# Minibinder designs against a Nitrospirota response regulator

The target was a two-component system response regulator from unclassified Nitrospirota, possibly a single domain of it.

Target sequence: MASDKDHSILIVDDEESICLLYQAELDDRGYSVRVQTDGTRAMEDIERFHPDLVILDIKMPGADGLEILDHIKSRFPDIDVILNSAYGSFRNEASARKADGYVIKSSDMTDLLKTIEKVLA

Starting minibinder: MRTTYRNGRYEMSGPGVRVTFADNNPSTLAAFRELLEQARGLSREDRRVVIEAQLALVLARRAQ

Structure prediction before any mutation:
Amino acid sequence: MASDKDHSILIVDDEESICLLYQAELDDRGYSVRVQTDGTRAMEDIERFHPDLVILDIKMPGADGLEILDHIKSRFPDIDVILNSAYGSFRNEASARKADGYVIKSSDMTDLLKTIEKVLA
Amino acid sequence: MRTTYRNGRYEMSGPGVRVTFADNNPSTLAAFRELLEQARGLSREDRRVVIEAQLALVLARRAQ
Repeated sequence: MASDKDHSILIVDDEESICLLYQAELDDRGYSVRVQTDGTRAMEDIERFHPDLVILDIKMPGADGLEILDHIKSRFPDIDVILNSAYGSFRNEASARKADGYVIKSSDMTDLLKTIEKVLA
Repeated sequence: MRTTYRNGRYEMSGPGVRVTFADNNPSTLAAFRELLEQARGLSREDRRVVIEAQLALVLARRAQ
């Protein structure tokens, strides 16, 4: 895609500070960004807004990001998913391999930003 | 933008921006919102420096 301004992103992560910080950077880059801090409502937002990309935390209270990934890929295979986790141990699990990208949480946003551009290209 | 960490506190300063907060203070989310509002006049690169400094704070707290 020649312009990232038209892409929509949903961030699903129970830590509101991370969501706000990611949203601020991605807004600056021209993305349309929504945030869901309650993982149990992630599929509701995905069905309603049909984002181009979901940035998805794996470990959330009351919700499992790997299960959400499976549901997204089953119902909306055209939606890209980047798993965004504090842990690298899930990268090689069979369900995590369904994701279009896997990024370990870091204060350096370079890997996340590069992965977003690659996935939405 | 300049970010320093001293005595359990972050200090961020730059053109029109000066914010100080503790790395474990619940009001840190409100300080994040205020910092982002104050940083609207910064270049995109300078805003990223601010954002990444705040991410470092958040991720350090989770590691404890």

All structures and outcomes here are computed predictions of the interface, and none was checked by experiment.

Design 1. The replacements E52Q, Q54L and L55M were made together in the starting binder, and predicted affinity rose. All three sat in the binder's second helix. Gln52 stayed against target Ser107 and Asp108, shedding the like-charge pairing that Glu52 had with Asp108 but also its hydrogen bond to the Met109 backbone. Leu54 offered target Leu21 a nonpolar partner in place of glutamine. Met55 kept the contacts with target Leu21, Tyr22 and Ser107, and reached Ile18 instead of Met109. The gain could not be assigned to any one replacement, and all three passed into the template, the best design so far.

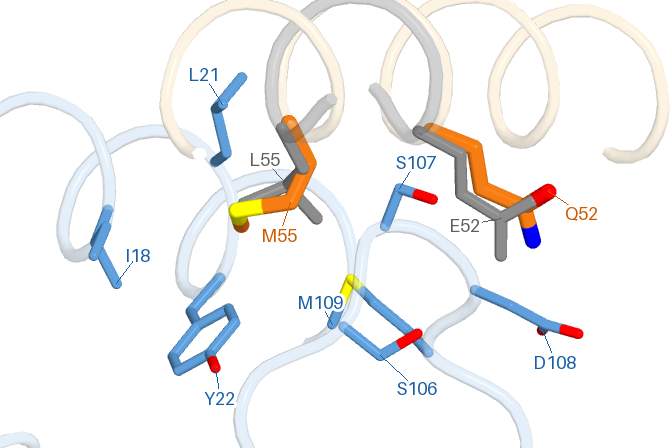
L55M and E52Q, with old side chains in gray, new ones in orange, and target residues including Leu21, Tyr22, Ser107 and Asp108 in blue. In every panel, a dashed line is a polar contact in that particular model; only those that persist from model to model count as bonds in the text.

Design 2. With R44N, I51Y and M55I, predicted affinity fell sharply. No reliable bound arrangement emerged, so the new contacts were unknown. In the template, Arg44 only grazed target Asp28, whereas Ile51 rested on Leu21, Ala24 and Glu25, and Met55 on Leu21, Tyr22 and Ser107. A bulky ring at 51 or a side chain branched close to the backbone at 55 may have fitted this central patch poorly. The template was retained.

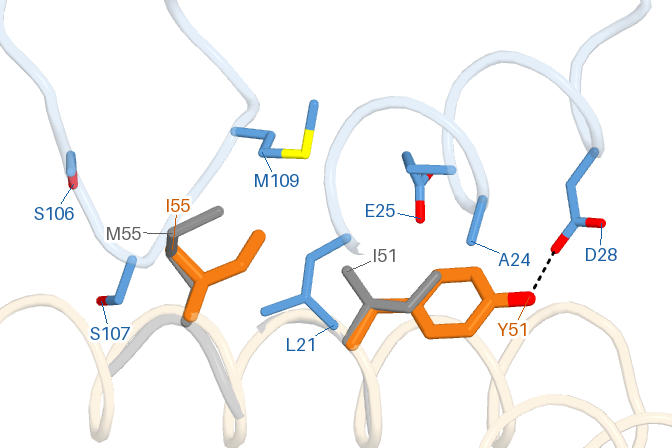
M55I and I51Y near target Leu21, Ala24, Glu25 and Met109.

Design 3. T28V alone brought a large rise in predicted affinity. Thr28, in the binder's first helix, had no consistent contact with the target, and Val28 merely brushed target Ser17. Elsewhere, binder Ile51 lost its contact with target Leu21, and binder Arg44 came near the similarly charged Arg29. These contacts did not explain the gain. Exchanging a hydroxyl for a methyl group may have steadied the helix or its packing within the binder. Val28 joined the template.

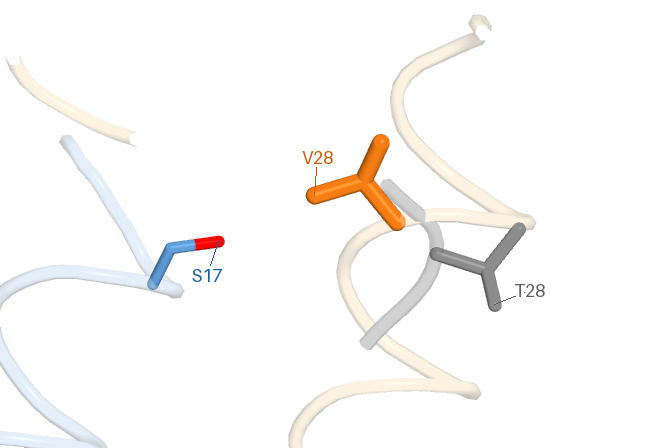
T28V beside target Ser17.

Design 4. Predicted affinity dropped steeply with R33Y. Tyr33, in the first helix, lay against target Leu20 just as Arg33 had, and binder Leu29 and Ile51 even picked up contacts with target Ser17 and Leu21. The contacts therefore gave no clear cause. A rigid, neutral ring may have suited the site less than a flexible, positive chain, since the acidic target Glu16 was nearby and had paired with Arg33 in the starting design. The template kept Arg33.

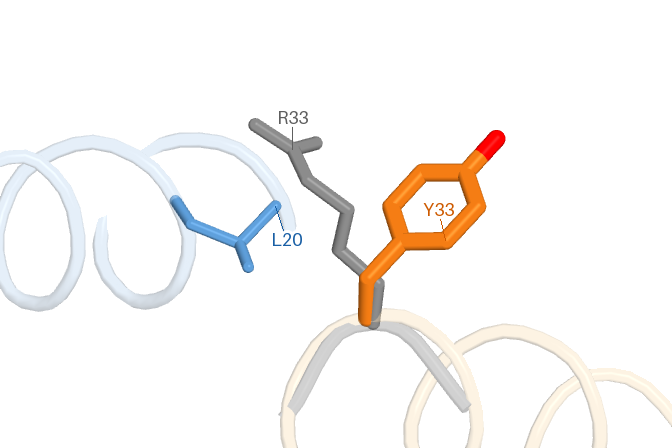
R33Y next to target Leu20.

Design 5. M55L restored the original leucine, and predicted affinity rose. In the template, Met55 touched target Leu21, Tyr22 and Ser107. Leu55 held all of these and also reached Met109. Its compact, forked tip probably filled the largely hydrophobic space better than the linear methionine did, which suggested that design 1 had improved in spite of L55M. Leu55 was carried forward.

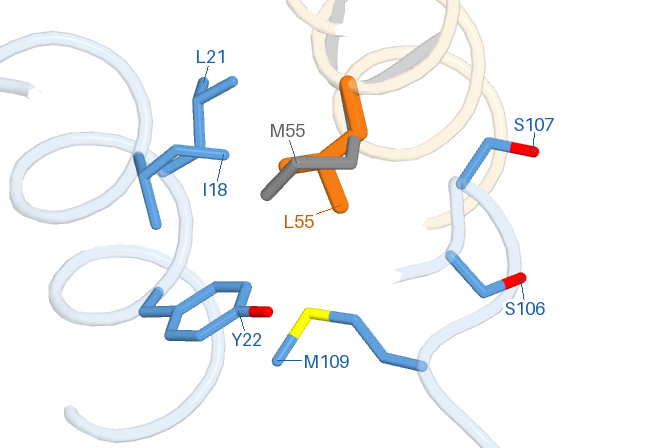
M55L among target Ile18, Leu21, Tyr22, Ser107 and Met109.

Design 6. L55D caused a large fall in predicted affinity. Leu55 had been nestled against target Leu21, Tyr22, Ser107 and Met109, but with Asp55 the binder could not be placed on the target with confidence. Aspartate branches like leucine yet is shorter and charged. Burying it here would probably strip water from its carboxylate without supplying a positive partner, while also giving up the hydrophobic packing. Leucine stayed in the template.

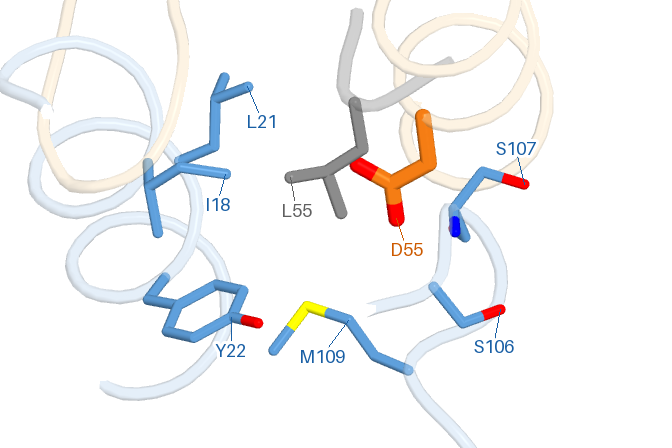
L55D, with the variant laid onto the earlier design's pose, near target Leu21, Tyr22 and Met109.

Design 7. Q52E left predicted affinity essentially unchanged. Like Gln52, Glu52 leaned on target Ser107. It regained the hydrogen bond to the backbone of target Met109, but it also brought a negative charge close to Asp108. The two effects may have cancelled, or neither may have mattered much. This result made E52Q a less likely source of the gain in design 1. The template kept Gln52.

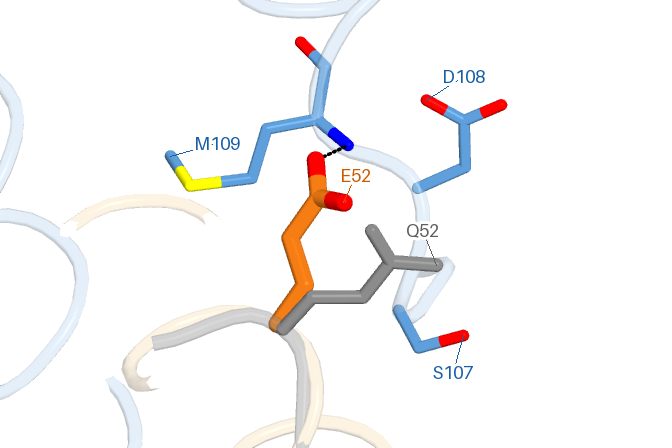
Q52E beside target Ser107, Asp108 and Met109.

Design 8. Predicted affinity also held level with Q52R. Arg52 kept the contact that glutamine had with target Ser107, and it extended to Asp108 to form a salt bridge. Although the charges were complementary, the pair brought no clear benefit, perhaps because water competes well for charged groups along a surface loop. The replacement was not adopted.

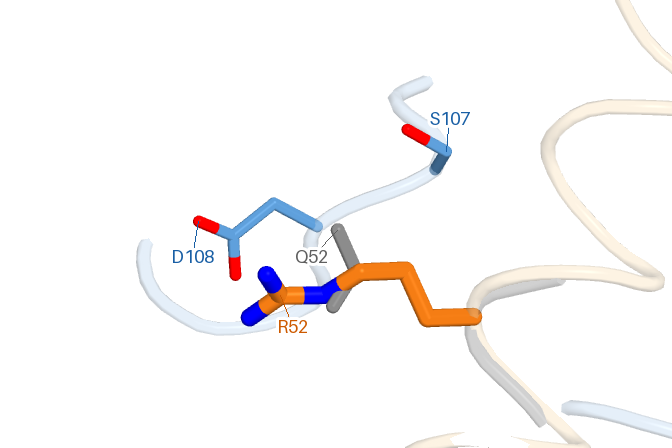
Q52R with target Ser107 and Asp108.

Design 9. The combination of R33D, R47K and R62L lowered predicted affinity substantially. Asp33 hardly reached target Leu20, on which Arg33 had rested. Lys47 preserved the salt bridge to target Asp28. Leu62, near the end of the second helix, still touched target Glu15 but could not form the salt bridge that Arg62 had made. The changes at 33 and 62 were the likelier causes, since both removed positive charge from near an acidic stretch of the target, but their shares were unknown. None of the three was kept.

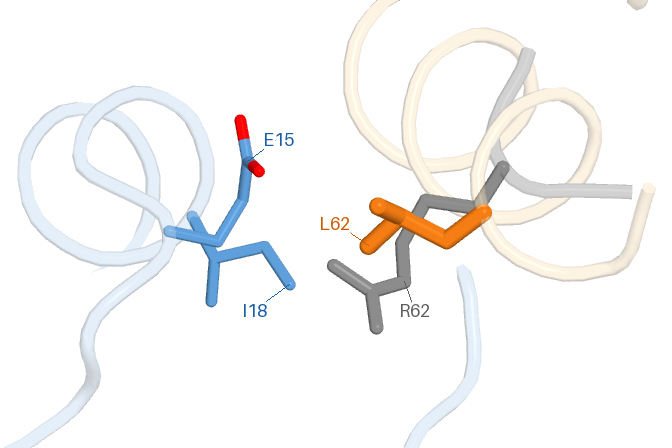
R62L near target Glu15 and Ile18.

Design 10. N25E, L54A and R62K together raised predicted affinity. Binder position 25, in the first helix, had no lasting target contact as either asparagine or glutamate. Ala54 still touched target Leu21 despite being much smaller than leucine, and binder Ile51 recovered its own contact with Leu21. Lys62 packed less against target Glu15 than arginine had, but maintained the salt bridge. The smaller residue at 54 may have let the helix settle more closely, though this was not tested separately. This design became the template.

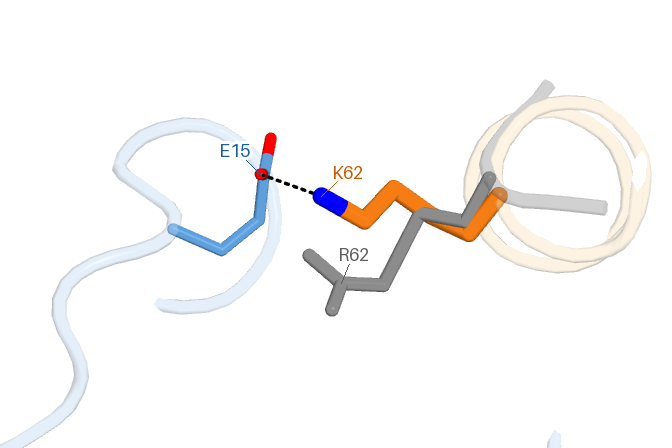
R62K with target Glu15.

Design 11. Q52D made no appreciable difference to predicted affinity. Asp52 touched target Ser107, as Gln52 had, and placed its negative charge near Asp108. Binder Arg48 switched its salt bridge from target Glu25 to Asp108 and came against Met109, which may have offset the repulsion. Position 52 had now tolerated neutral, positive and negative polar side chains, and the template was left as it was.

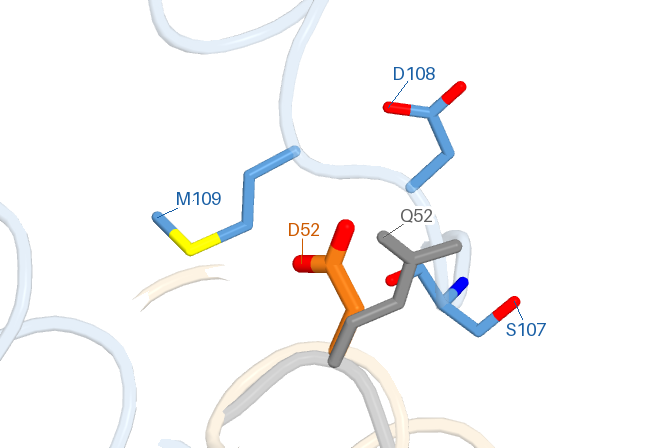
Q52D beside target Ser107, Asp108 and Met109.

Design 12. When L36I, R47E and R48Y were combined, predicted affinity fell a long way. Ile36 kept the contacts of Leu36 with target Leu20 and Ala24 but missed Leu21. Glu47 turned a salt bridge with target Asp28 into a meeting of like charges. Tyr48 lost the salt bridge to target Glu25, while forming hydrogen bonds to Asp108 and the Met109 backbone. Binder Ile51 also came away from target Ala24 and Glu25, and binder Glu25 approached the acidic target Glu16. The charge reversal at 47 was a plausible cause, although it was not isolated. The template was unchanged.

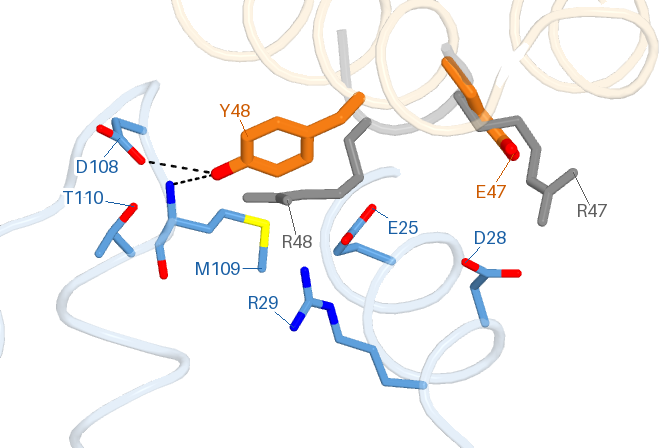
R48Y and R47E near target Glu25, Asp28, Asp108 and Met109.

Design 13. I51F, L55A and A56Y produced a steep fall in predicted affinity. Phe51 touched only target Ala24, where Ile51 had also covered Leu21 and Glu25. Ala55 retained target Ser107 but was too short to reach Leu21, Tyr22 or Met109. Tyr56 skimmed Ser107 much as alanine had, and binder Arg33 lost contact with target Leu20. The loss of central hydrophobic packing probably accounted for the result, consistent with the sensitivity of position 55 in designs 5 and 6. These replacements were discarded.

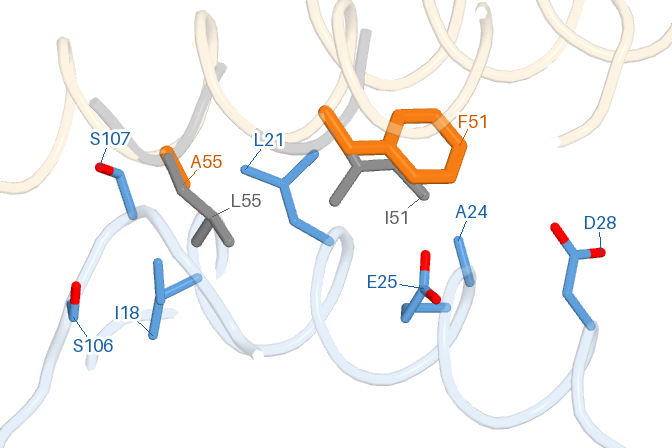
L55A and I51F near target Leu21, Ala24, Glu25 and Ser107.

Design 14. With R33K, predicted affinity stayed about where it was. Lys33 rested on target Leu20 as Arg33 did. Both residues have a long, flexible stem and a positive tip, and the contrast with tyrosine in design 4 suggested that these shared features mattered more than arginine itself. Arg33 remained in the template.

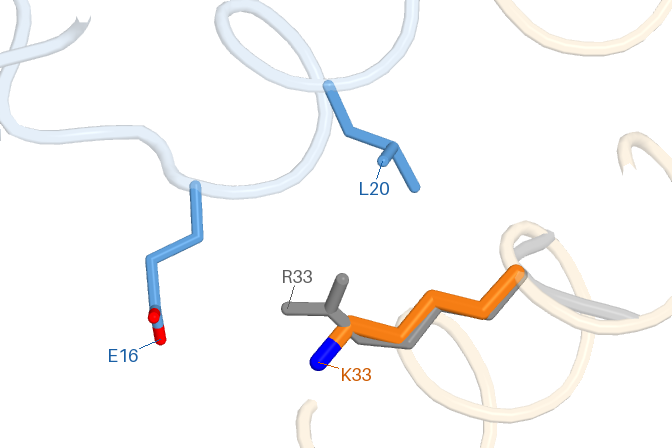
R33K near target Glu16 and Leu20.

Design 15. Predicted affinity fell markedly with T3V, V49A and A54V. Neither position 3, in the binder's first strand, nor position 49, in its second helix, had steady target contacts before or after. Val54 touched target Leu21 as Ala54 had, but binder Phe32 lost its contact with Leu21, and binder Val58 gained one with target Ser17. The branched valine may have crowded the packing around Leu21, or the other replacements may have disturbed the binder's fold. The contacts could not separate these possibilities, and the template stood.

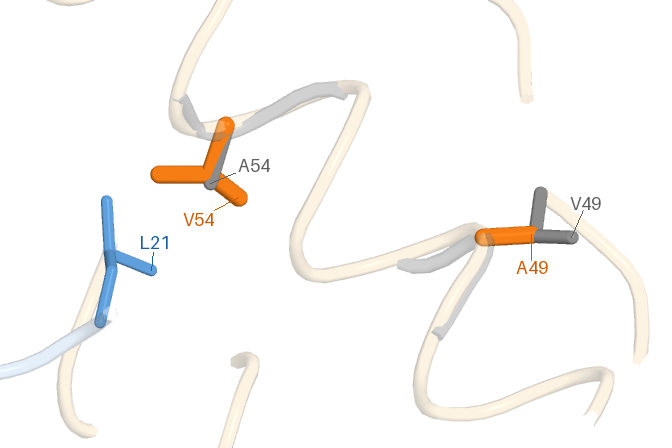
A54V and V49A, with target Leu21.

Design 16. R48I had little effect on predicted affinity. Ile48 still lay against target Glu25, giving up the salt bridge that Arg48 had made there but also ending its like-charge approach to target Arg29. Binder Gln52 gained a hydrogen bond to the backbone of target Met109. The salt bridge thus seemed dispensable, which made the lost charge at 48 a less likely explanation for design 12. The template kept Arg48.

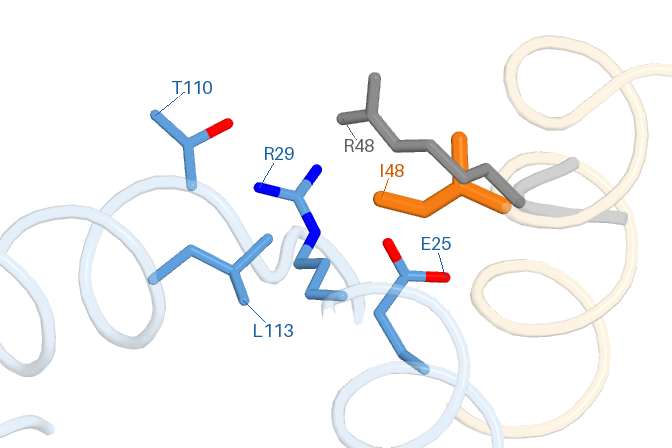
R48I near target Glu25, Arg29, Thr110 and Leu113.

Design 10 was the best overall, with a confidently modelled interface and a predicted affinity far above that of the start. It differed from the starting binder by N25E, T28V, E52Q, Q54A and R62K.

Final minibinder: MRTTYRNGRYEMSGPGVRVTFADNEPSVLAAFRELLEQARGLSREDRRVVIQAALALVLARKAQ

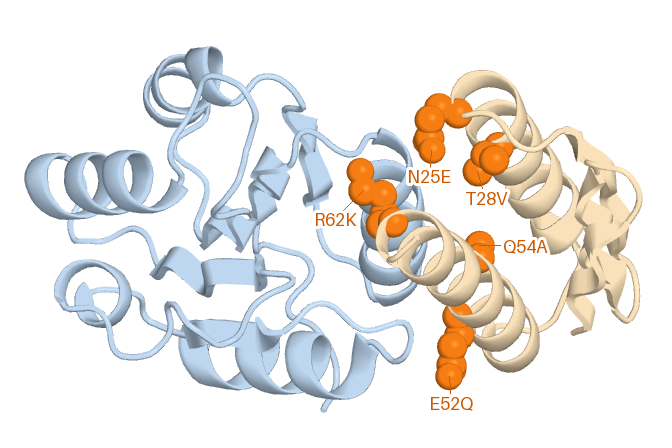
The final complex, with the target in pale blue, the binder in pale orange, and side chains that differ from the start as orange spheres.

The predictions favored a hydrophobic center built around target Leu21, which was contacted by binder Phe32, Leu36, Ile51, Ala54 and Leu55. Position 55 gave the clearest preference: leucine, reaching target Tyr22 and Met109, outperformed methionine, while aspartate was strongly disfavored. Aromatic residues at 51, isoleucine or alanine at 55, and valine at 54 appeared only in much poorer designs, always alongside other replacements. Valine was strongly preferred to threonine at binder position 28, despite making little contact.

Around this center, the predictions favored arginine or lysine over tyrosine at binder position 33, against target Leu20. They also supported keeping positive side chains at 47 and 62, facing target Asp28 and Glu15, and avoiding acidic ones at 33 and 47, although that evidence came from combined replacements. Binder positions 48 and 52 were more permissive, and neither removing a salt bridge at 48 nor adding one at 52 appreciably moved predicted affinity.